Shaping an antibody against a bacterial phosphoribosyltransferase domain

The target is a bacterial protein containing a phosphoribosyltransferase domain. The site spans a short strand, a stretch of helix and nearby loops, mixing charged side chains with hydrophobic ones.

Target sequence: MAKTFDEVMERFRSIAFEDEFDMIVAIANGGIVPAGIINQRLQKEIHLLKINLRDEYQHPKYDQPKLLAPIDFDFRDKRILLVDDRIKTGSTIKLAKELMQEARMIKTFAVNGNADYALFDEACFKFPWIV

The binder is an antibody Fv with a heavy chain (HC) and a light chain (LC), each numbered sequentially.

Starting design: VH: EVQLVQSGAEVKKPGASVKVSCKASGYDFTDYYIYWVRQAPGQGLEWIGEIDPEDGYTNFNEKFKSRATLTVDTSTSTAYLELSSLRSEDTAVYYCARDAVKLYWGQGTLVTVSS VL: DIQMTQSPSSLSASVGDRVTITCKASQNVEANLAWFQQKPGKAPKGLIYSVILLASGVPSRFSGSGSGTDFTLTISSLQPEDFATYYCQQSESNSLTFGQGTKVEIK

In silico complex, binder last:
């Protein structure tokens, strides 16, 4: 059965955060909408991390991600919720964690996938906010 | 505290092989790549390659690809560089560093190749 | 491979001077550029990553700028402990490359 907007929103409302955060960092562009939604609960600054997958050489399973613009926010010693819509292989997340390794803490959030906080972890489905 | 501690200096003859170790501590070893860089006397820095300790993925500078082997032992949190068919121009200090940002470096291992 | 060319190859400057080192990439490297400091007999030390981000513990007199193919490391007021060789590095391609280095001597 396809996910409805109400199903997804109920998961956003009910997910329990065990950590405290200083900021939300959204992986552009997939993380922007989820970050905005979860921030209705968290009320933190949202910053963008501009990483894209580039097809220069493929990892055995995946393209390698690259940074598209300088990081323009101060993540040093911050507790970060790093948000993306989908996390399957984690290569983008691994680069983000390397780039922000001077943060105090990084926890991951995914609508669908393998993350510290995930609404779903299942086969690919369409997100209800796609217009 | 993140530390990378490398094995001691080596003296080798041309045609031999050398294996340099890099023991990591103070972090989850599989979370970050290990990079290998060398520096010949009086020269600049030269990237050799990198390894992902999580799955063993490697990427090499083409110059070294036929002679270099990168491995890890996750049970001891140790990365290894092996360089075979040594030549005198391989005389250098060999460094390991953690991830692409490279805030943490090993102390270096001098490898001398002389007849 | 992406070649990184630094200028100058060496310089001498006085304590308090503003020092500028440039790094030119043969291709667009986006924001995937870092700067390292190396003192004689020591391992390199990360100074700046992602063009502009100052590594923890690095004095604020160091700054990075630039985009695309042209990048600059600036030391706003040179100190005696800044005697070192400085390297840029690109990580845009799969084959990481360093600049040839710039030796800074304090006079």
């Amino acid at each position: 059965m396809a996910k409805t907007f109400d199903e997804v929103m109920e998961r956003f409302r009910s997910i329990a955060f065990e950590d405290e955060f200083d900021m939300i960092v959204a992986i552009a562009n997939g993380g922007i909408v989820p970050a905005g939604i979860i921030n209705q609960r968290l009320q933190k600054e949202i910053h963008l991390l501009k990483i894209n997958l580039r097809d220069e050489y493929q990892h055995p399973k995946y393209d390698q991600p690259k940074l598209l613009a300088p990081i323009d926010f101060d993540f040093r010693d911050k507790r970060i919720l790093l948000v993306d819509d989908r996390i399957k292989t984690g290569s983008t997340i691994k680069l983000a964690k390397e780039l922000m390794q001077e943060a105090r803490m990084i926890k991951t959030f995914a609508v669908n996938g393998n993350a510290d906080y995930a609404l779903f972890d299942e086969a690919c489905f369409k997100f209800p906010w796609i217009v | 505290e993140v530390q990378l501690v490398q094995s001691g200096a080596e003296v080798k003859k041309p045609g031999a092989s050398v294996k340099v170790s890099c023991k990591a501590s103070g972090y989850d070893f599989t979370d970050y790549y290990i990079y290998w860089v060398r520096q010949a006397p009086g020269q600049g820095l030269e990237w050799i390659g990198e390894i992902d300790p999580e799955d063993g993925y490697t990427n090499f500078n083409e110059k070294f690809k036929s002679r270099a082997t990168l491995t890890v032992d996750t049970s001891t949190s140790t990365a290894y560089l092996e360089l075979s068919s040594l030549r005198s121009e391989d005389t250098a200090v060999y460094y390991c560093a953690r991830d692409a940002v490279k805030l943490y470096w090993g102390q270096g291992t001098l490898v001398t190749v002389s007849s | 491979d992406i070649q990184m060319t630094q200028s100058p190859s060496s310089l001498s400057a006085s304590v308090g001077d503003r020092v500028t080192i440039t790094c030119k990439a043969s291709q667009n490297v986006e924001a995937n550029l870092a700067w390292f400091q190396q003192k004689p007999g020591k391992a390199p030390k990360g100074l700046i990553y992602s063009v502009i981000l100052l590594a923890s513990g690095v004095p604020s007199r160091f700054s990075g700028s630039g985009s695309g193919t042209d990048f600059t490391l600036t030391i706003s007021s040179l100190q005696p402990e800044d005697f070192a060789t400085y390297y840029c590095q690109q990580s845009e391609s799969n084959s990481l490359t360093f600049g040839q280095g710039t030796k800074v001597e304090i006079k």

Binder residues and changes carry HC or LC; all other residues are the target's. At the start, the HC meets the helix around K94 and E98, while the LC lies along K66 to P70 and reaches F75 and E102. Every structure and binding outcome here comes from computer modelling, with nothing measured. Each mutant is made from the working design, the best so far, and compared with it.

We begin with HC D55Y and LC S56K. HC D55 has no steady contact, and LC S56 hydrogen-bonds through its backbone to E102. If this mutant were built, would it beat the working design? Probably not; they are predicted to be even. The tyrosine only grazes T89, and the lysine keeps the backbone bond and rests against E102 without forming a salt bridge. Neither change is kept.

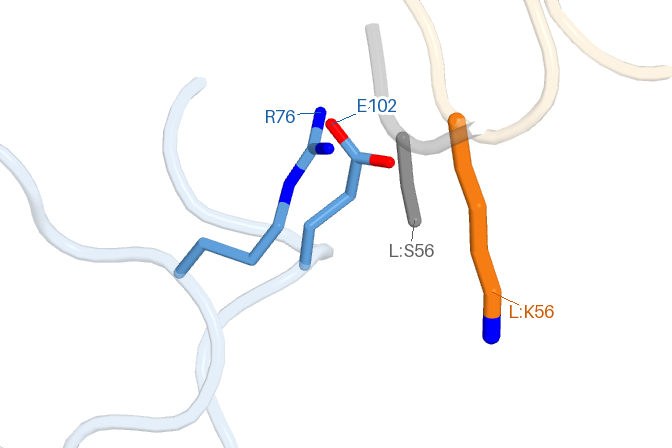
LC S56K near R76 and E102, with the old side chain gray, the new one orange and target residues blue. In every panel, a dashed line is a polar contact in that particular model; the text goes by what most predictions agree on, which may be fewer bonds.

In CDR-L1, LC N32 hydrogen-bonds to the backbone of L67. What does LC N32Q do to predicted affinity? It falls. Glutamine keeps that bond and packs on K66 and L67, but LC S91 loses its backbone bond to K66. That loss may outweigh the added packing.

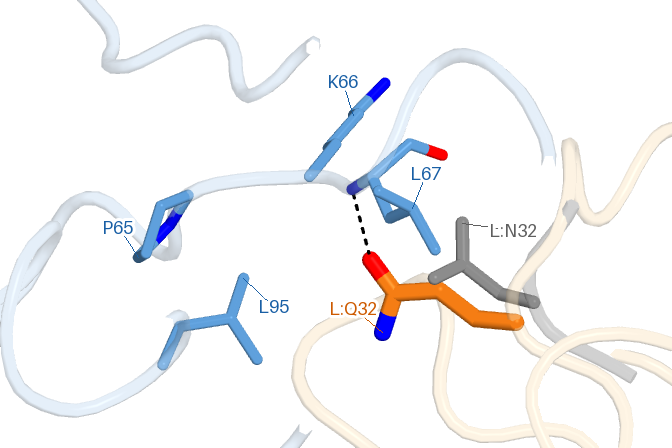
LC N32Q beside P65, K66, L67 and L95.

Now take HC Y33D, LC E30Y and LC S93G. HC Y33 lies against K94, LC E30 brushes L67 and L68, and LC S93 brushes K66. Would these changes hurt the binder's grip? No, the model expects them to improve it. HC D33 forms a salt bridge with K94, though it sits near the like charge of E98 and HC E54 loses its own bridge. LC Y30 packs on L68 and hydrogen-bonds to K61, while the LC G93 backbone bonds to K66. Charge pairing and new packing may both contribute, but their shares are unknown. This becomes the working design.

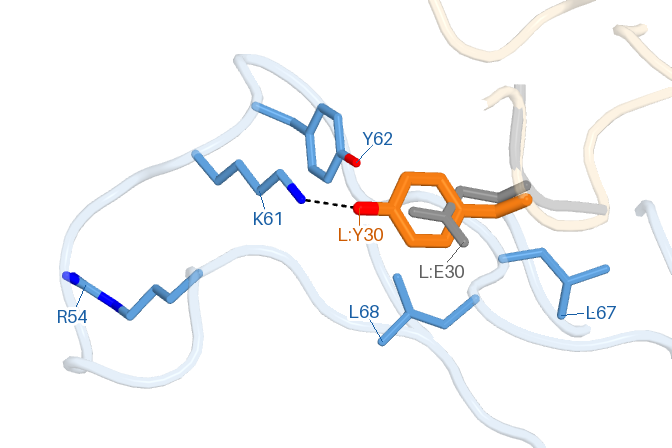
LC E30Y among R54, K61, Y62, L67 and L68.

HC R98 hydrogen-bonds to Q101, HC L103 packs on Q101 and E102, and LC Y30 holds K61 and L68. Are HC R98I, HC L103H and LC Y30F together a help, a hindrance or neither? A large hindrance, by prediction. The model cannot place this mutant reliably, so its contacts are unknown. Disturbing both sides of CDR-H3 near Q101 is a plausible cause.

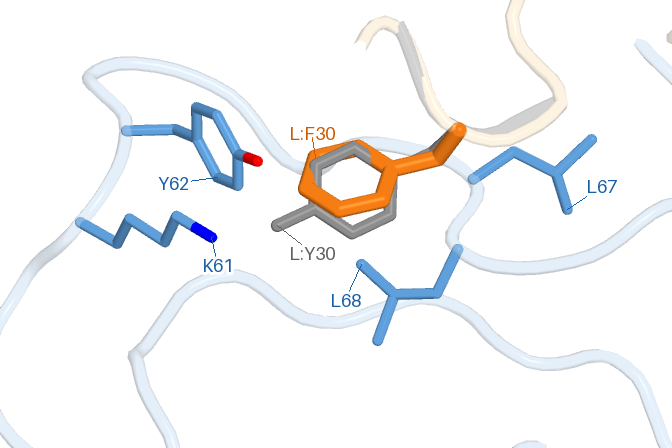
LC Y30F, overlaid on the earlier design's pose, with K61, Y62, L67 and L68.

Suppose we make only HC L103I, replacing the leucine that lies on Q101 and E102. Would it outdo the working design? Probably not; it is predicted to fall short. Isoleucine makes only glancing contact with Q101, and LC E92 loses its backbone bond to K66. Branching closer to the backbone seems to cost the reach that leucine provides.

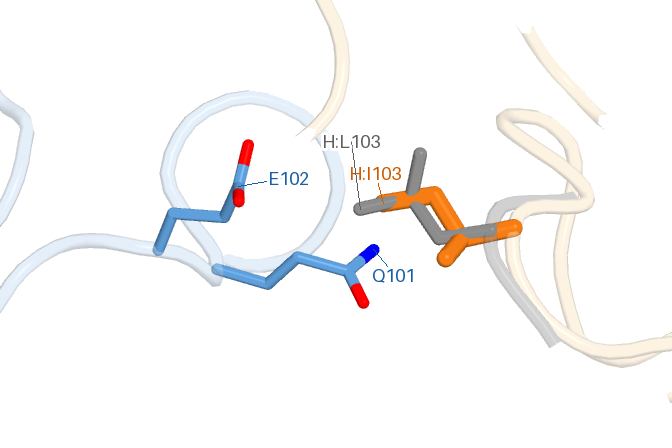
HC L103I next to Q101 and E102.

The framework residue LC Y49 packs on F75 and hydrogen-bonds to E102. How does predicted affinity respond to LC Y49K? It falls sharply. Lysine forms a salt bridge with E102 and bonds to the L99 backbone, but the ring's packing is gone and HC V101 comes off L99. A flexible charged chain appears to be a poor substitute for an aromatic ring at this partly hydrophobic spot.

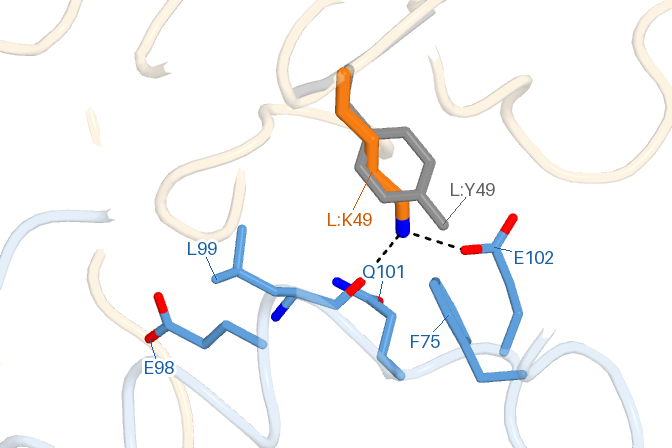
LC Y49K with F75, E98, L99, Q101 and E102.

LC Y30 bonds to K61 and rests on L68. Would LC Y30F alone weaken the grip? No, predicted binding holds steady. Phenylalanine loses the hydrogen bond but still covers L68, so the hydroxyl looks dispensable. This also points to the HC changes as the trouble in the earlier triple mutant. The working design keeps its tyrosine.

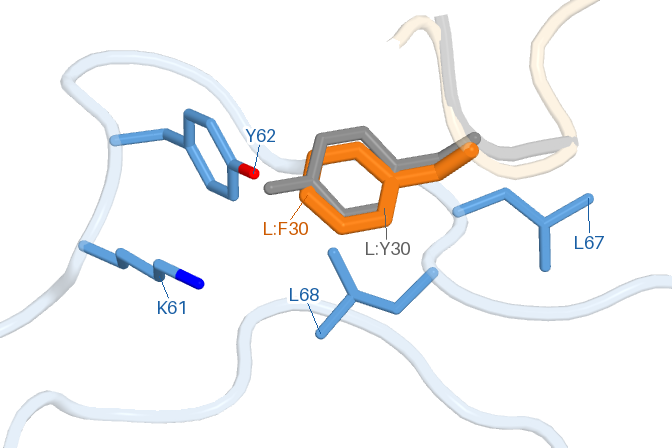
LC Y30F alongside K61, Y62, L67 and L68.

Consider LC N32I with LC S50P. LC N32 packs on L67 and bonds to its backbone, while LC S50 lightly touches L67, P70, I71 and L99. What is your verdict? The prediction is a serious hindrance. Both new residues pack on L67, and proline also meets L99, but isoleucine cannot make the side-chain hydrogen bond, and LC E92 loses its bond to K66. The missing bonds, proline's rigidity or both could be responsible.

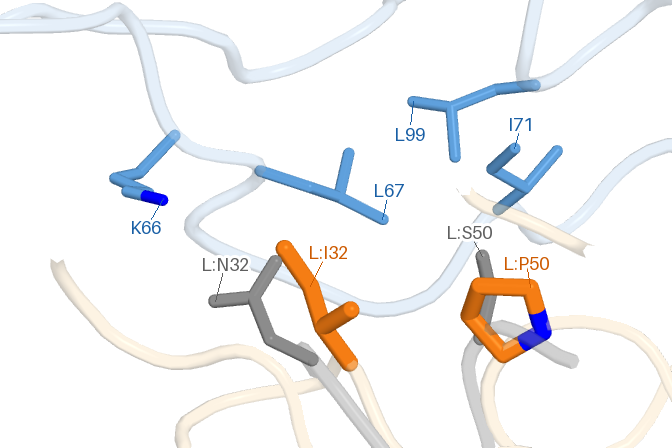
LC S50P and LC N32I with K66, L67, I71 and L99.

Next come LC S50V and LC A55W. The serine skims that same hydrophobic patch, and the alanine skims R76 and E102. Would this mutant bind better? Probably not; it is expected to fall far short. Valine packs on L67 and L99, tryptophan finds no lasting partner, and the binder shifts, breaking the salt bridges from HC D33 and HC D52 to K94. Extra bulk at either position may push the Fv out of place.

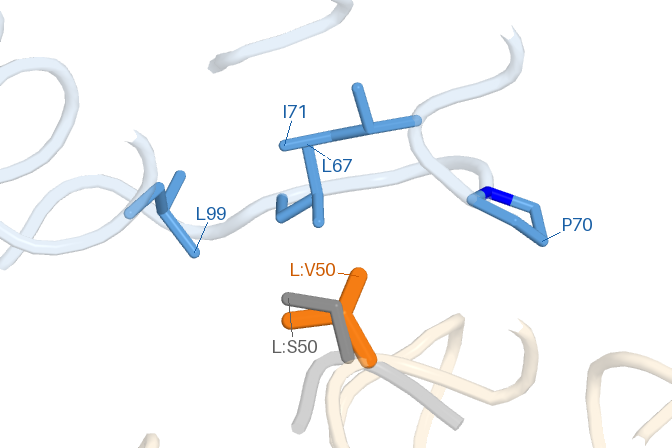
LC S50V facing L67, P70, I71 and L99.

HC D52 has a salt bridge with K94, and the LC S91 backbone bonds to K66. Where does predicted affinity go with HC D52S and LC S91G? It stays about level. Serine still hydrogen-bonds to K94, while glycine keeps only slight contact with K66. Perhaps HC D33 supplies enough charge for K94. These changes are not carried forward.

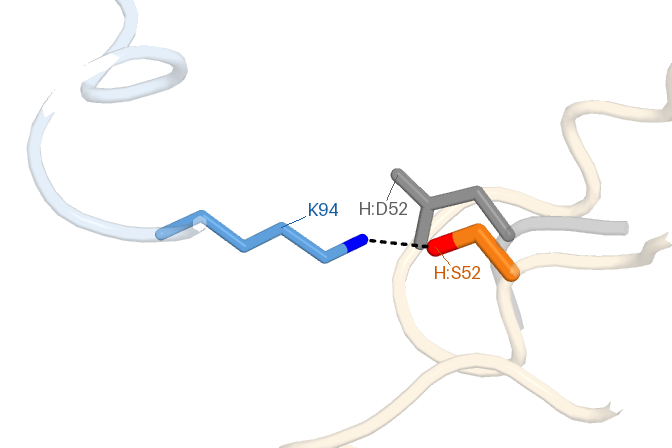
HC D52S beside K94.

LC N32 holds L67, and LC E92 packs on and bonds to Y62 while its backbone bonds to K66. Would LC N32E with LC E92Y loosen the binder's hold? No, the hold is predicted to tighten. LC E32 packs on K66 and L67 and keeps the bond to the L67 backbone. LC Y92 packs on R54 and K66 and bonds to both through its backbone, and LC A31 gains a backbone bond with L67. An aromatic ring suits the long stems of arginine and lysine. Glutamine at LC 32 made similar contacts yet fared worse, so the gain may lie in the tyrosine, the glutamate's charge near K66, or both. This is the new working design.

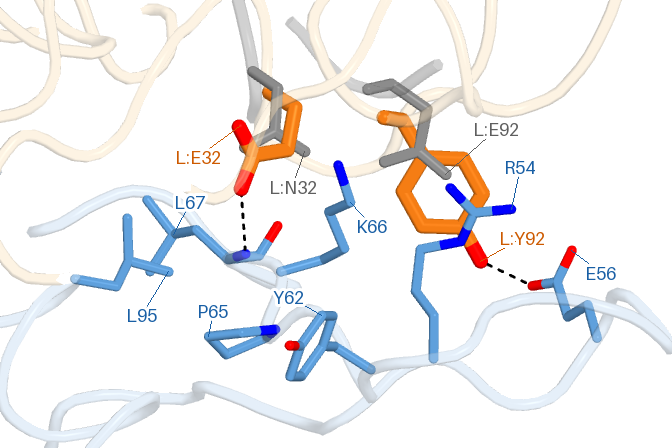
LC E92Y and LC N32E amid R54, E56, Y62, P65, K66, L67 and L95.

HC Y32 rests on E98, and LC I52 on P70. Do HC Y32T and LC I52T help, hinder or do neither? They hinder, the model says. HC T32 still meets E98, but LC T52 only brushes P70 and I71, and HC L103 slips off E102. The smaller, polar threonines probably cover these surfaces less well.

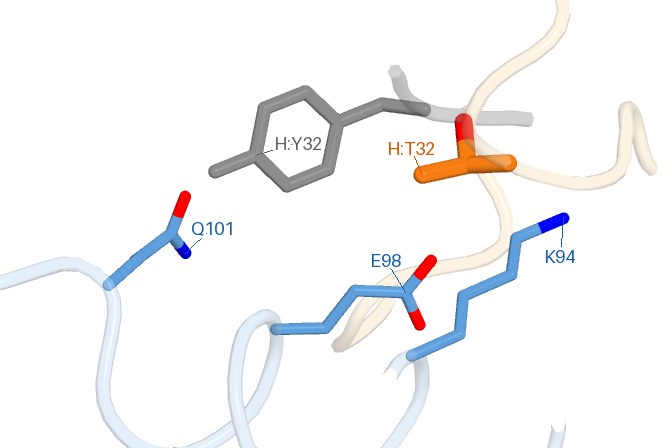
HC Y32T near K94, E98 and Q101.

Now try LC L53G, LC S91D and LC G93N. The leucine packs on I71 and F75, the serine's backbone bonds to K66, and the glycine grazes R54 and K66. Would this mutant come out ahead? Probably not; it is predicted to trail badly. LC G53 loses touch with the target, and the other new residues hardly reach K66. Uncovering I71 and F75 is a likely cost, although the CDR-L3 changes may share the blame.

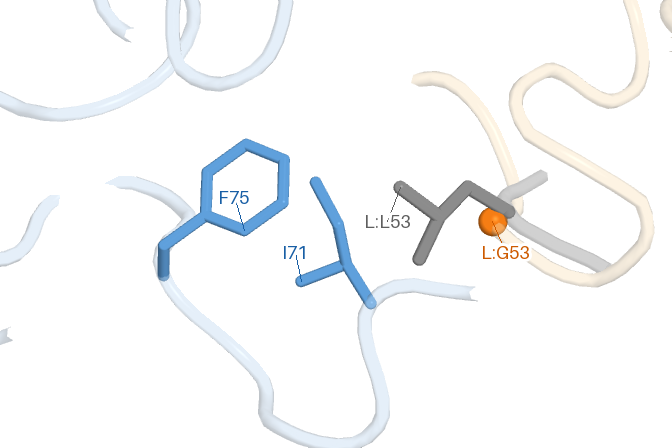
LC L53G opposite I71 and F75.

HC D55 has no regular partner, and LC G93 sits lightly against R54 and K66. What happens to predicted affinity with HC D55L and LC G93A? It holds steady. Leucine finds no partner either and alanine just brushes K66, though LC Y92 loses its backbone bond to R54. Both positions seem peripheral, and the working design stands.

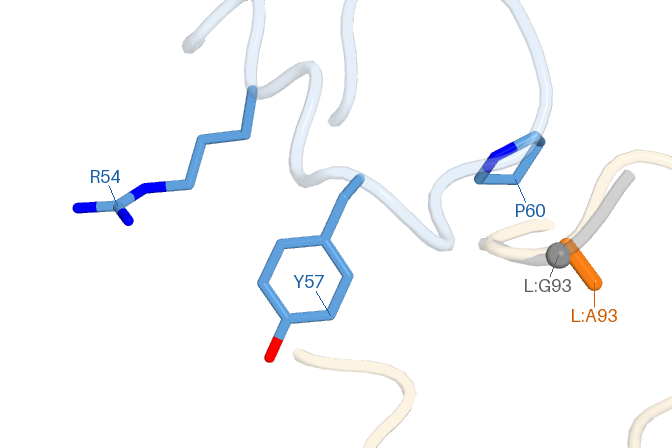
LC G93A with the target's R54, Y57 and P60.

LC Y92 packs on and bonds to R54 and K66, while LC N94 grazes R54 and the target's Y57. Would LC Y92D with LC N94D hurt the grip? Yes, modelled binding weakens. LC D92 forms a salt bridge with K66 and LC D94 bonds to Q64, but the hold on R54 goes, as do the backbone bonds from LC 91 and LC 92 to K66. The new charge pair apparently cannot repay those losses.

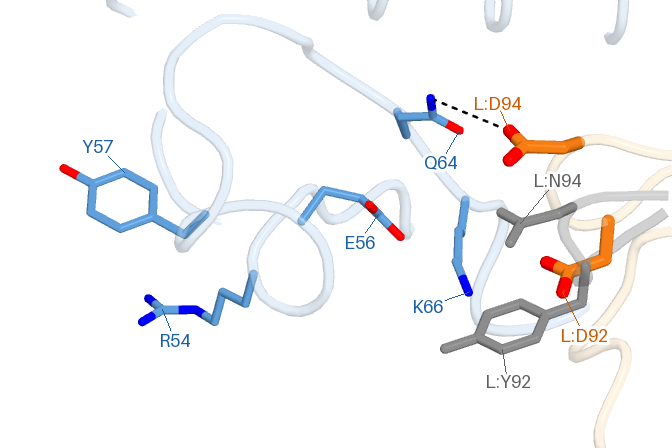
LC Y92D and LC N94D among the target's R54, E56, Y57, Q64 and K66.

LC S50 lies loosely against L67, P70, I71 and L99. How would you judge LC S50G? It is predicted to help. Glycine itself only skims L67 and P70, but LC Y49 now packs on L99, giving up its bond to E102, and HC V101 gains contact with E98. Removing the side chain may let the neighbours settle closer, which fits the poor showing of the mutants with proline or valine here. The change is kept.

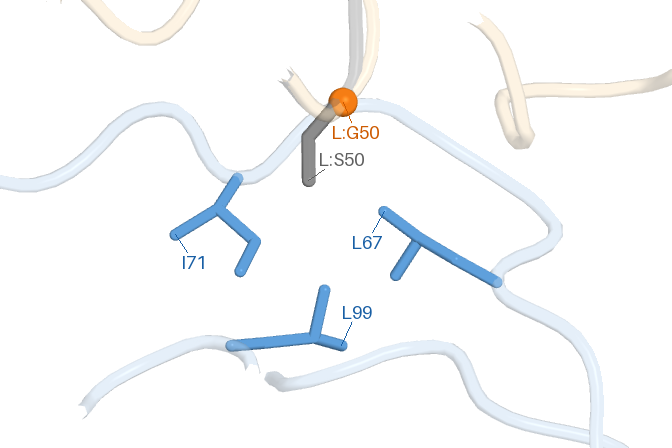
LC S50G with L67, I71 and L99.

That mutant is the best overall. It carries HC Y33D and LC E30Y, N32E, S50G, E92Y and S93G, and is predicted to bind far better than the start, with a confidently modelled interface.

Final design: VH: EVQLVQSGAEVKKPGASVKVSCKASGYDFTDYDIYWVRQAPGQGLEWIGEIDPEDGYTNFNEKFKSRATLTVDTSTSTAYLELSSLRSEDTAVYYCARDAVKLYWGQGTLVTVSS VL: DIQMTQSPSSLSASVGDRVTITCKASQNVYAELAWFQQKPGKAPKGLIYGVILLASGVPSRFSGSGSGTDFTLTISSLQPEDFATYYCQQSYGNSLTFGQGTKVEIK

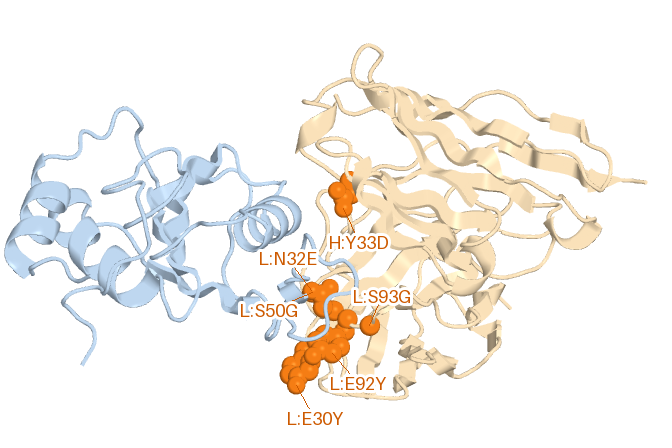
The final complex, with the target pale blue, the binder pale orange and side chains that differ from the start as orange spheres.

So what does this target want? Around its strand, the predictions favor hydrogen bonds to K66 and L67, a polar side chain at LC 32 that can bond to the L67 backbone, and aromatic rings at LC 30 against L68 and LC 92 against R54 and K66. Over P70, I71, F75 and L99, they favor tyrosine at LC 49, hydrophobic residues at LC 52 and 53, and glycine at LC 50. Along the helix, they favor an acidic partner for K94, with HC Y32 on E98 and HC R98 and HC L103 kept against Q101.

HC 55 and LC 56 and 93 look more tolerant. The predictions discourage bulk around LC 50, isoleucine at HC 103, shrinking the hydrophobic contacts, and trading the ring at LC 49 or 92 for a salt bridge. Many of these preferences come from changes made together, so they are firmest where a single change was tested.